Designing a nanobody against an HTH crp-type domain-containing protein

The target is an HTH crp-type domain-containing protein from Streptomycetaceae, possibly a single domain of it: MMLYSSTALWSILPDLDLPPATMRVLARLQSVQQPGGLIVESQVDMAGALGLSQVTVSRSMRTLRERNLVIGPRGAKRLHPLIAGYASSEDYERAAIEAVRRDDIPDITVPLYVQPPPRVGHAPPLSAVS

The starting nanobody, numbered sequentially like the target, is: QVQLQQSGGGLVQAGGSLRLSCAASGRTGSILATGWFRQAPGKEREFVGGIRRIISSTTYADSVRGRFTISRDDAKATVYLQMNSLKPEDTAVYYCATSNRFRGYYNPSDYDIWGQGTQVTVSS

The two are predicted to dock like this:
């Protein structure tokens, strides 16, 4: 099925600072979504498709929910309206307007800081002084 | 993180125009919204207008709608406030602020990083 999708996810993805497994789970959700971001694939099936443990998928889904990239109750989970795919551009525009106006649609945020990459066997980083 | 540098304020006659700039540096990819606020002496800081990154929408306070325009230059990581048909009641210190949240356009508490402020004075 062909879906209309905006570039919104791609515009923020570099700065979301998602763990690699979480990025793979997010990409899977994008590929298997039904119109409006609806996700019917189980975590068990997703884990099998990605070659990940069920614990890793569950942890990844928790991260995506904490960032409001996945919303809705467990039985009706979906991608956030701003990053979901739709049958038409008109459907996207309607969903984007609703995401701005409705308080019951959670907000998307980008972290204010990025955790530094791990150092190989090093002591904690030195503090900046100036 | 993100630093904001404002420019473009000053003194102008009623009916005149002025353009304010808000240049961002640092981790500018974290900016999902930029807002303009103003504060006149003895008054609370009030929302002037804002621009969202993801859907590129602009919103304005009723008092400035039709006179002020917000635009964004992504290459310069800069947001502009074009102020036309200025009135003495527009006199205030103007602040830009940025948010890592998609919503929360109107409340100062939804903005994390603030510019230093610039005085705009409109004389009769």
């Amino acid at each position: 099925m062909m879906l209309y999708s905006s570039t919104a996810l791609w515009s923020i993805l570099p700065d979301l600072d998602l763990p690699p497994a979480t990025m793979r789970v997010l990409a899977r959700l994008q590929s298997v979504q039904q119109p409006g971001g609806l996700i019917v694939e189980s975590q068990v099936d997703m884990a099998g498709a990605l070659g990940l443990s069920q614990v890793t998928v569950s942890r990844s889904m928790r991260t995506l929910r904490e960032r409001n990239l996945v919303i809705g109750p467990r039985g009706a989970k979906r991608l956030h309206p701003l990053i979901a795919g739709y049958a038409s551009s008109e459907d996207y525009e309607r969903a984007a307007i609703e995401a701005v106006r409705r308080d019951d649609i959670p907000d998307i945020t980008v972290p204010l800081y990025v955790q530094p990459p791990p150092r190989v066997g090093h002591a904690p980083p030195l503090s900046a002084v100036s | 993180q993100v630093q904001l540098q404002q420019s473009g304020g000053g003194l102008v006659q009623a009916g005149g125009s002025l353009r304010l700039s808000c240049a961002a540096s640092g981790r500018t990819g974290s900016i999902l919204a930029t807002g303009w606020f103003r504060q006149a002496p003895g008054k609370e800081r009030e929302f002037v207008g804002g621009i969202r990154r993801i859907i590129s929408s602009t919103t304005y306070a009723d008092s400035v709608r039709g006179r002020f325009t917000i635009s964004r230059d992504d290459a310069k990581a800069t947001v502009y406030l074009q102020m036309n048909s200025l009135k003495p009641e527009d006199t205030a210190v103007y602040y830009c602020a940025t948010s890592n949240r998609f919503r929360g356009y109107y409340n100062p508490s939804d903005y994390d990083i603030w510019g230093q402020g610039t005085q705009v004075t409109v004389s009769s």

Binding has not been measured, so every structure and outcome here is a computed prediction.

What happens when the nanobody takes G29→Y in CDR1 and R103→T in CDR3?

Prediction: The design scores far below the start, which remains the running best. Binder G29 only grazes the target, whereas R103 hydrogen-bonds to the backbone of target A99, R102 and I105. Threonine is probably too short to do the same, but the new complex cannot be placed reliably, and either swap could be responsible.

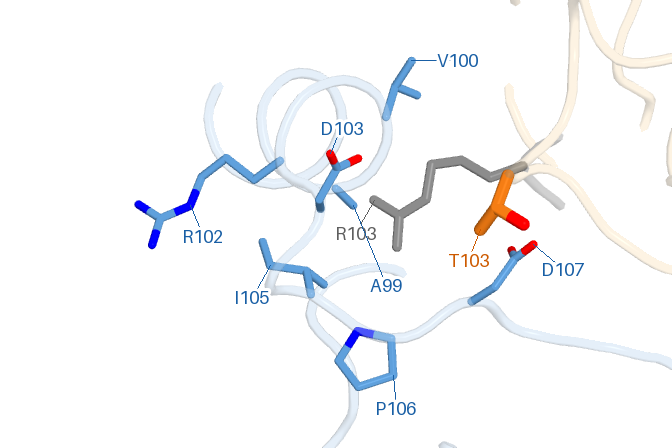
R103→T overlaid on the earlier pose near target A99, R102 and I105, with the old side chain gray, the new one orange and target residues blue. Here and below, any dashes link polar atoms that lie close in one sampled model; the text follows the consensus of the predictions, so the two can differ.

How does the pair N100→A and R101→W in CDR3 fare?

Prediction: It scores far below the running best. Binder N100 hydrogen-bonds to the backbone of target V110 through both its main chain and its side chain, while binder R101 rests on target T109. The variant has no dependable pose. Alanine lacks the bonding amide, and tryptophan may be too bulky beside the target loop.

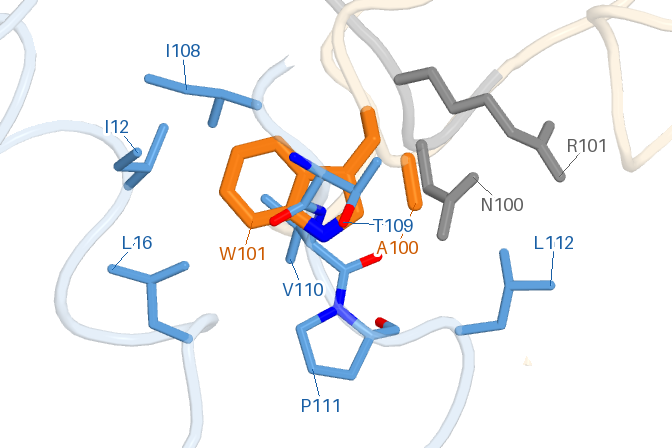
N100→A and R101→W overlaid on the earlier pose, beside target T109, V110 and L112.

What if N100→Q is combined with F102→T?

Prediction: This design scores far below the running best. Binder F102 lies against target L82 and V100, a hydrophobic surface that small, polar threonine would probably cover poorly. Glutamine keeps the amide of binder N100 but holds it farther out. With the new pose uncertain, both explanations are tentative.

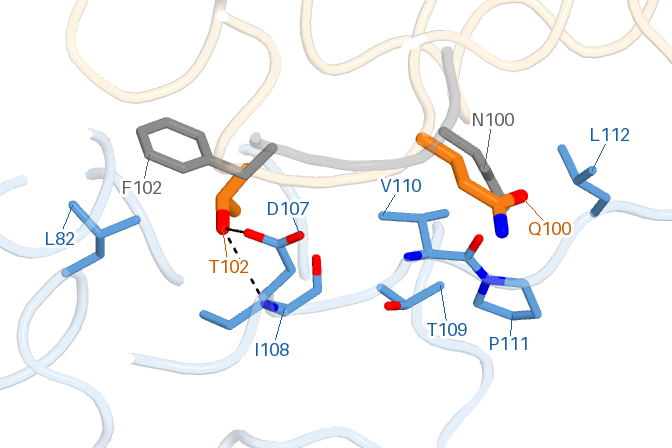
F102→T and N100→Q with target L82, I108 and V110.

Where do R53→N in CDR2 and N100→L in CDR3 leave the design?

Prediction: Together they score far below the running best. Binder R53 reaches the backbone of target S11 with a hydrogen bond. Asparagine may fall short of it, and leucine's side chain cannot hydrogen-bond to target V110. No trustworthy pose emerges to show either loss directly.

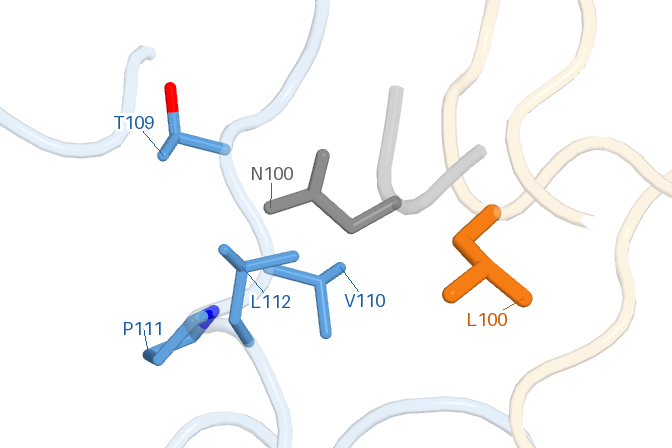
N100→L beside target T109, V110, P111 and L112.

What does R103→N do on its own?

Prediction: The single swap scores below the running best, and the binder's placement becomes uncertain. Asparagine can donate hydrogen bonds, but it is short and neutral. The target backbone around A99, R102 and I105 seems to need more reach, a positive charge, or both.

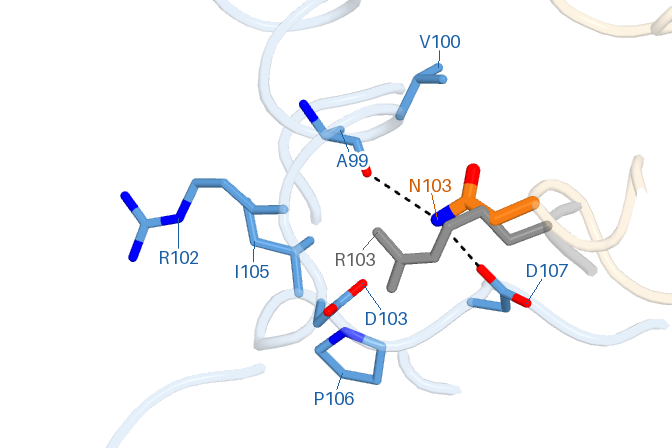
R103→N among target A99, R102, I105 and D107.

How about I55→P in CDR2 with R101→F in CDR3?

Prediction: The result scores far below the running best. Binder I55 makes only glancing contact with target L82, Y92, A96 and V100, but proline could reshape its loop. Phenylalanine also removes a charge next to target T109. The modelled pose is too uncertain to explain the drop.

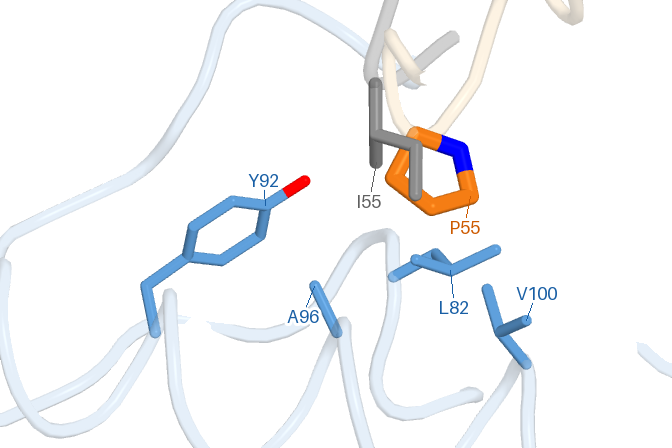
I55→P overlaid on the earlier pose, near target L82, Y92, A96 and V100.

What follows from two leucine swaps, I55→L and F102→L?

Prediction: This pair scores below the running best. Binder L55 settles against target L82 and A96. Binder L102 still meets target L82, but loses the contact with V100 and the main-chain hydrogen bonds to D107 and I108. Elsewhere, binder L32 stops packing against target I108, as does N100 against target V110. Leucine may anchor CDR3 less well than the larger ring.

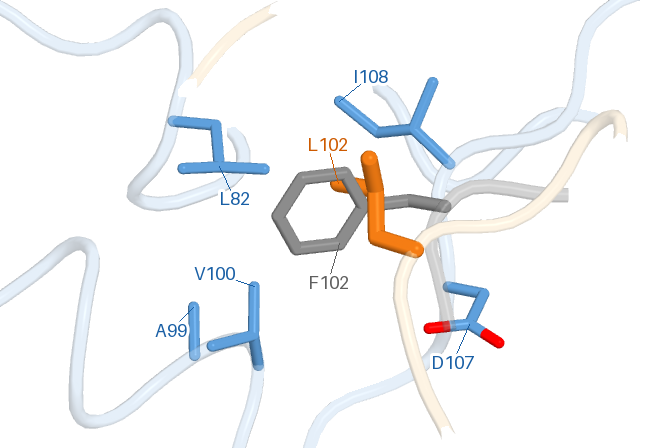
F102→L with target L82, V100, D107 and I108.

And R103→M alone?

Prediction: Methionine scores below the running best and yields no reliable pose. It has much of arginine's length, but its neutral side chain cannot donate hydrogen bonds to the target backbone. Reach alone appears insufficient here.

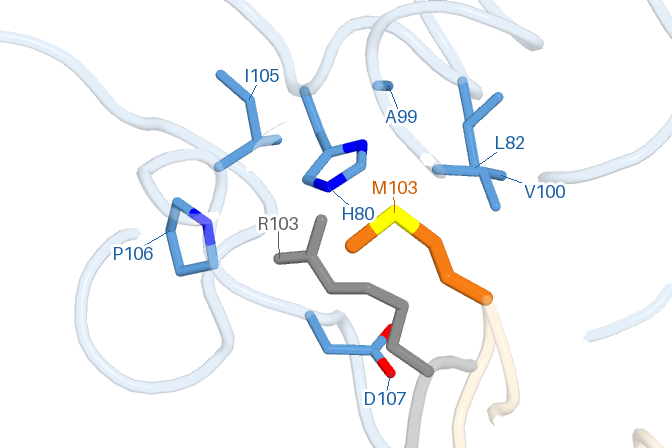
R103→M near target A99, V100, I105 and D107.

What comes of G104→A and Y105→K in CDR3?

Prediction: The design scores above the running best and takes its place, so both swaps carry forward. Binder Y105 has no stable target contact, whereas K105 forms a salt bridge with target D103. Binder G104 skims target D107, and A104 finds no steady partner. The new charge pair plausibly outweighs the lost packing of binder N100 against target V110, although alanine could also help by stiffening the loop.

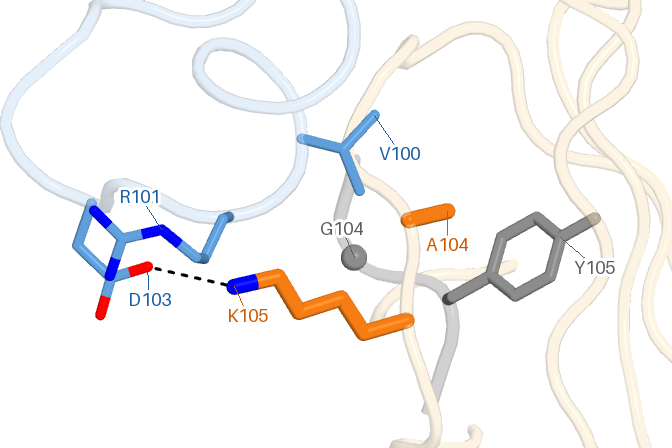
Y105→K and G104→A beside target V100, R101 and D103.

How does CDR1 respond to G29→W and L32→N?

Prediction: The variant scores far below the running best. Binder L32 sits against target I108 and V110, hydrophobic partners that probably suit asparagine poorly. Tryptophan adds bulk where glycine just brushes target D15 and V110. The new complex is too uncertain to tell which matters.

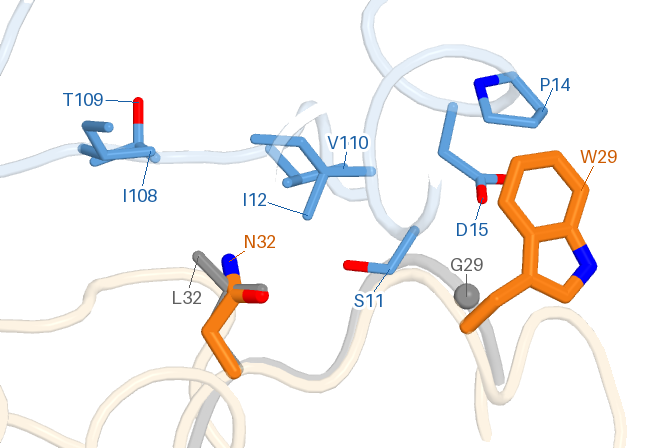
L32→N and G29→W overlaid on the earlier pose, near target D15, I108 and V110.

What is the effect of I54→V in CDR2?

Prediction: Valine scores above the running best and is kept. Binder I54 contacts target A8 and I12, while the smaller V54 meets target L82 instead. Binder R27 gains contact with target Y113, and binder R103 adds packing against target A99 and a salt bridge with D103. Trimming a carbon may let the whole nanobody seat a little differently.

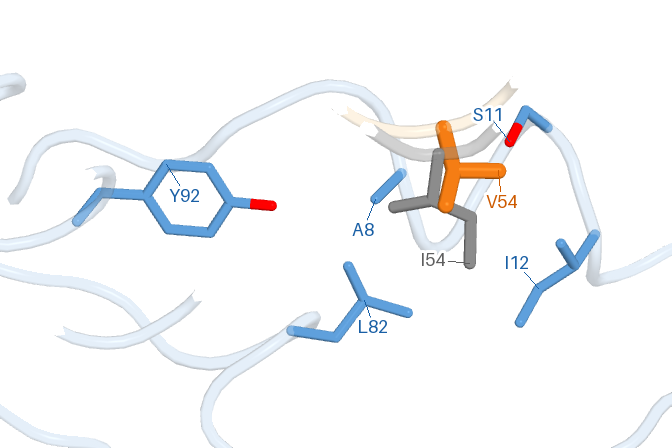
I54→V among target A8, I12 and L82.

What about R103→K together with D112→N, both in CDR3?

Prediction: This combination scores above the running best, and both swaps carry forward. Binder R103 at this stage hydrogen-bonds to the backbone of target A99, V100 and R102. K103 bonds to that of R102 and I105 and still lies against V100 and D107, though without arginine's salt bridge to target D103. Binder N112 touches target L112 as aspartate does.

Nearby, binder R101 trades target T109 for a salt bridge with D107, and binder K105 loses its bridge to target D103. Lysine preserves a long, positive donor, and asparagine removes a charge beside a hydrophobic residue. Either could explain the gain.

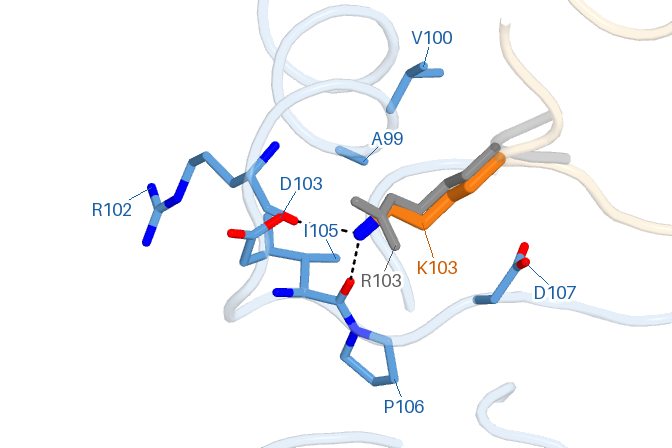
R103→K with target V100, R102, I105 and D107.

How do I55→M and F102→D perform together?

Prediction: They score far below the running best. Binder F102 by now nestles among target H80, L82, A99, V100 and I108, and aspartate holds on to I108 alone. Putting a charge in this largely hydrophobic pocket is probably costly. Binder position 55 shifts from target Y92 and A96 to L82 and A96. Binder R27 also lets go of target D15, which pairs with binder R53 instead.

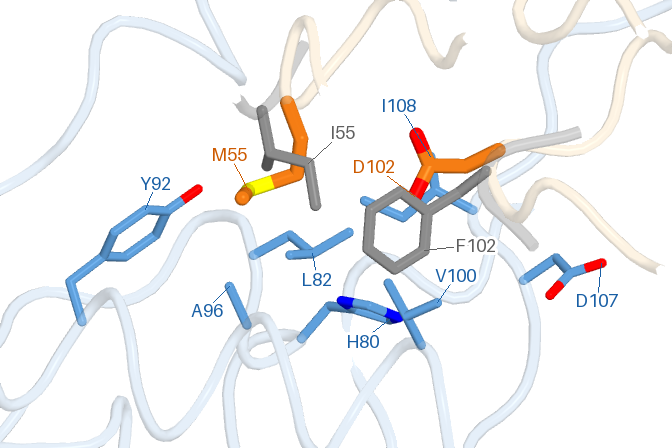
F102→D and I55→M near target H80, L82, Y92, A96 and I108.

What does the single swap K103→M bring?

Prediction: The design scores far below the running best. Methionine spreads across target H80, L82, A99, V100, I105 and D107 and keeps the main-chain bond to D107, but lysine's hydrogen bonds to the backbone of target R102 and I105 vanish. As with R103→M, the likely lesson is that hydrophobic packing cannot replace a positive donor facing backbone carbonyls.

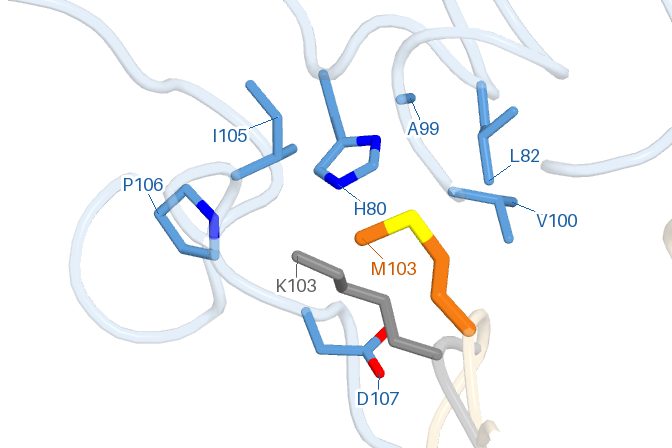
K103→M among target H80, L82, A99, I105 and D107.

What results from L32→H in CDR1 and V54→T in CDR2?

Prediction: The pair scores below the running best, and the pose shifts. Binder position 32 exchanges packing against target V110 for a hydrogen bond to S11. Threonine only skims target L82, where valine packs. Binder R27 loses its bonds to the backbone of target D15 and P111 and finds that of S11. The new polar contacts apparently do not repay these losses.

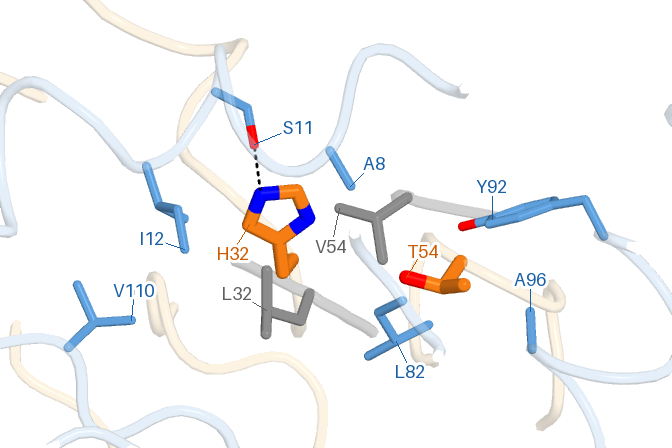
V54→T and L32→H with target S11, L82 and V110.

Where does G29→Y with F102→V land?

Prediction: It scores far below the running best. Binder Y29 leans on target D15, which glycine only grazes, while binder R27 loses its hydrogen bonds to the backbone of target D15 and P111. Binder V102 keeps the main-chain bonds and contact with target L82 and I108, but no longer reaches H80, A99 or V100. An underfilled pocket, a crowded CDR1 or both may be the cause.

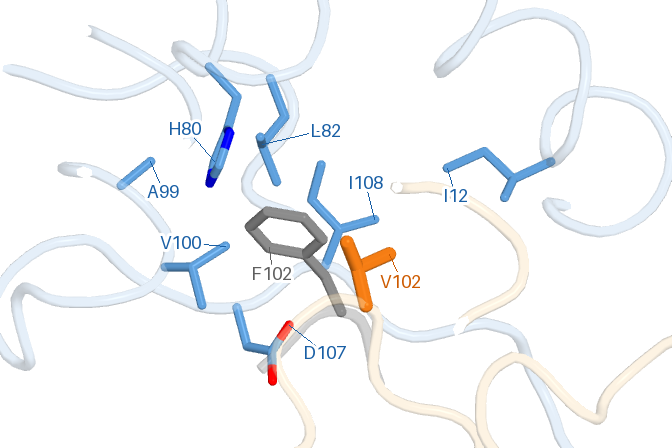
F102→V among target H80, L82, A99, V100 and I108.

The overall best design carries I54→V, R103→K, G104→A, Y105→K and D112→N. It scores far above the start, and its interface is predicted with confidence. Its sequence is: QVQLQQSGGGLVQAGGSLRLSCAASGRTGSILATGWFRQAPGKEREFVGGIRRVISSTTYADSVRGRFTISRDDAKATVYLQMNSLKPEDTAVYYCATSNRFKAKYNPSDYNIWGQGTQVTVSS

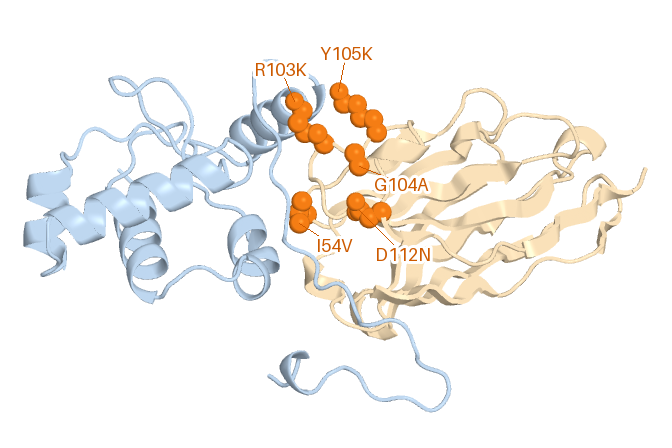
The whole final complex, with the target pale blue, the binder pale orange and side chains that differ from the start as orange spheres.

The predictions favor a binder whose CDR3 pairs with the backbone of target I108 and V110. At binder position 102 they favor phenylalanine, filling the pocket around target L82 and V100, and at binder position 100 asparagine, bonding to target V110. Both preferences are inferred from paired swaps. The evidence is more direct at binder position 103, where a long, positive hydrogen-bond donor, lysine or arginine, suits the target backbone near R102 and I105.

Around that core, the favored binder has valine at 54 against target L82, and hydrophobic L32 and I55 against target V110 and Y92 respectively. Its R27 and R101 pair with target D15 and D107, its K105 meets target V100, and its neutral N112 rests on target L112. The predictions argue against a neutral side chain at binder position 103 and, less directly, against smaller or charged residues at 102, replacing N100, polar residues at 32 and 54, and aromatic bulk at 29 and 101.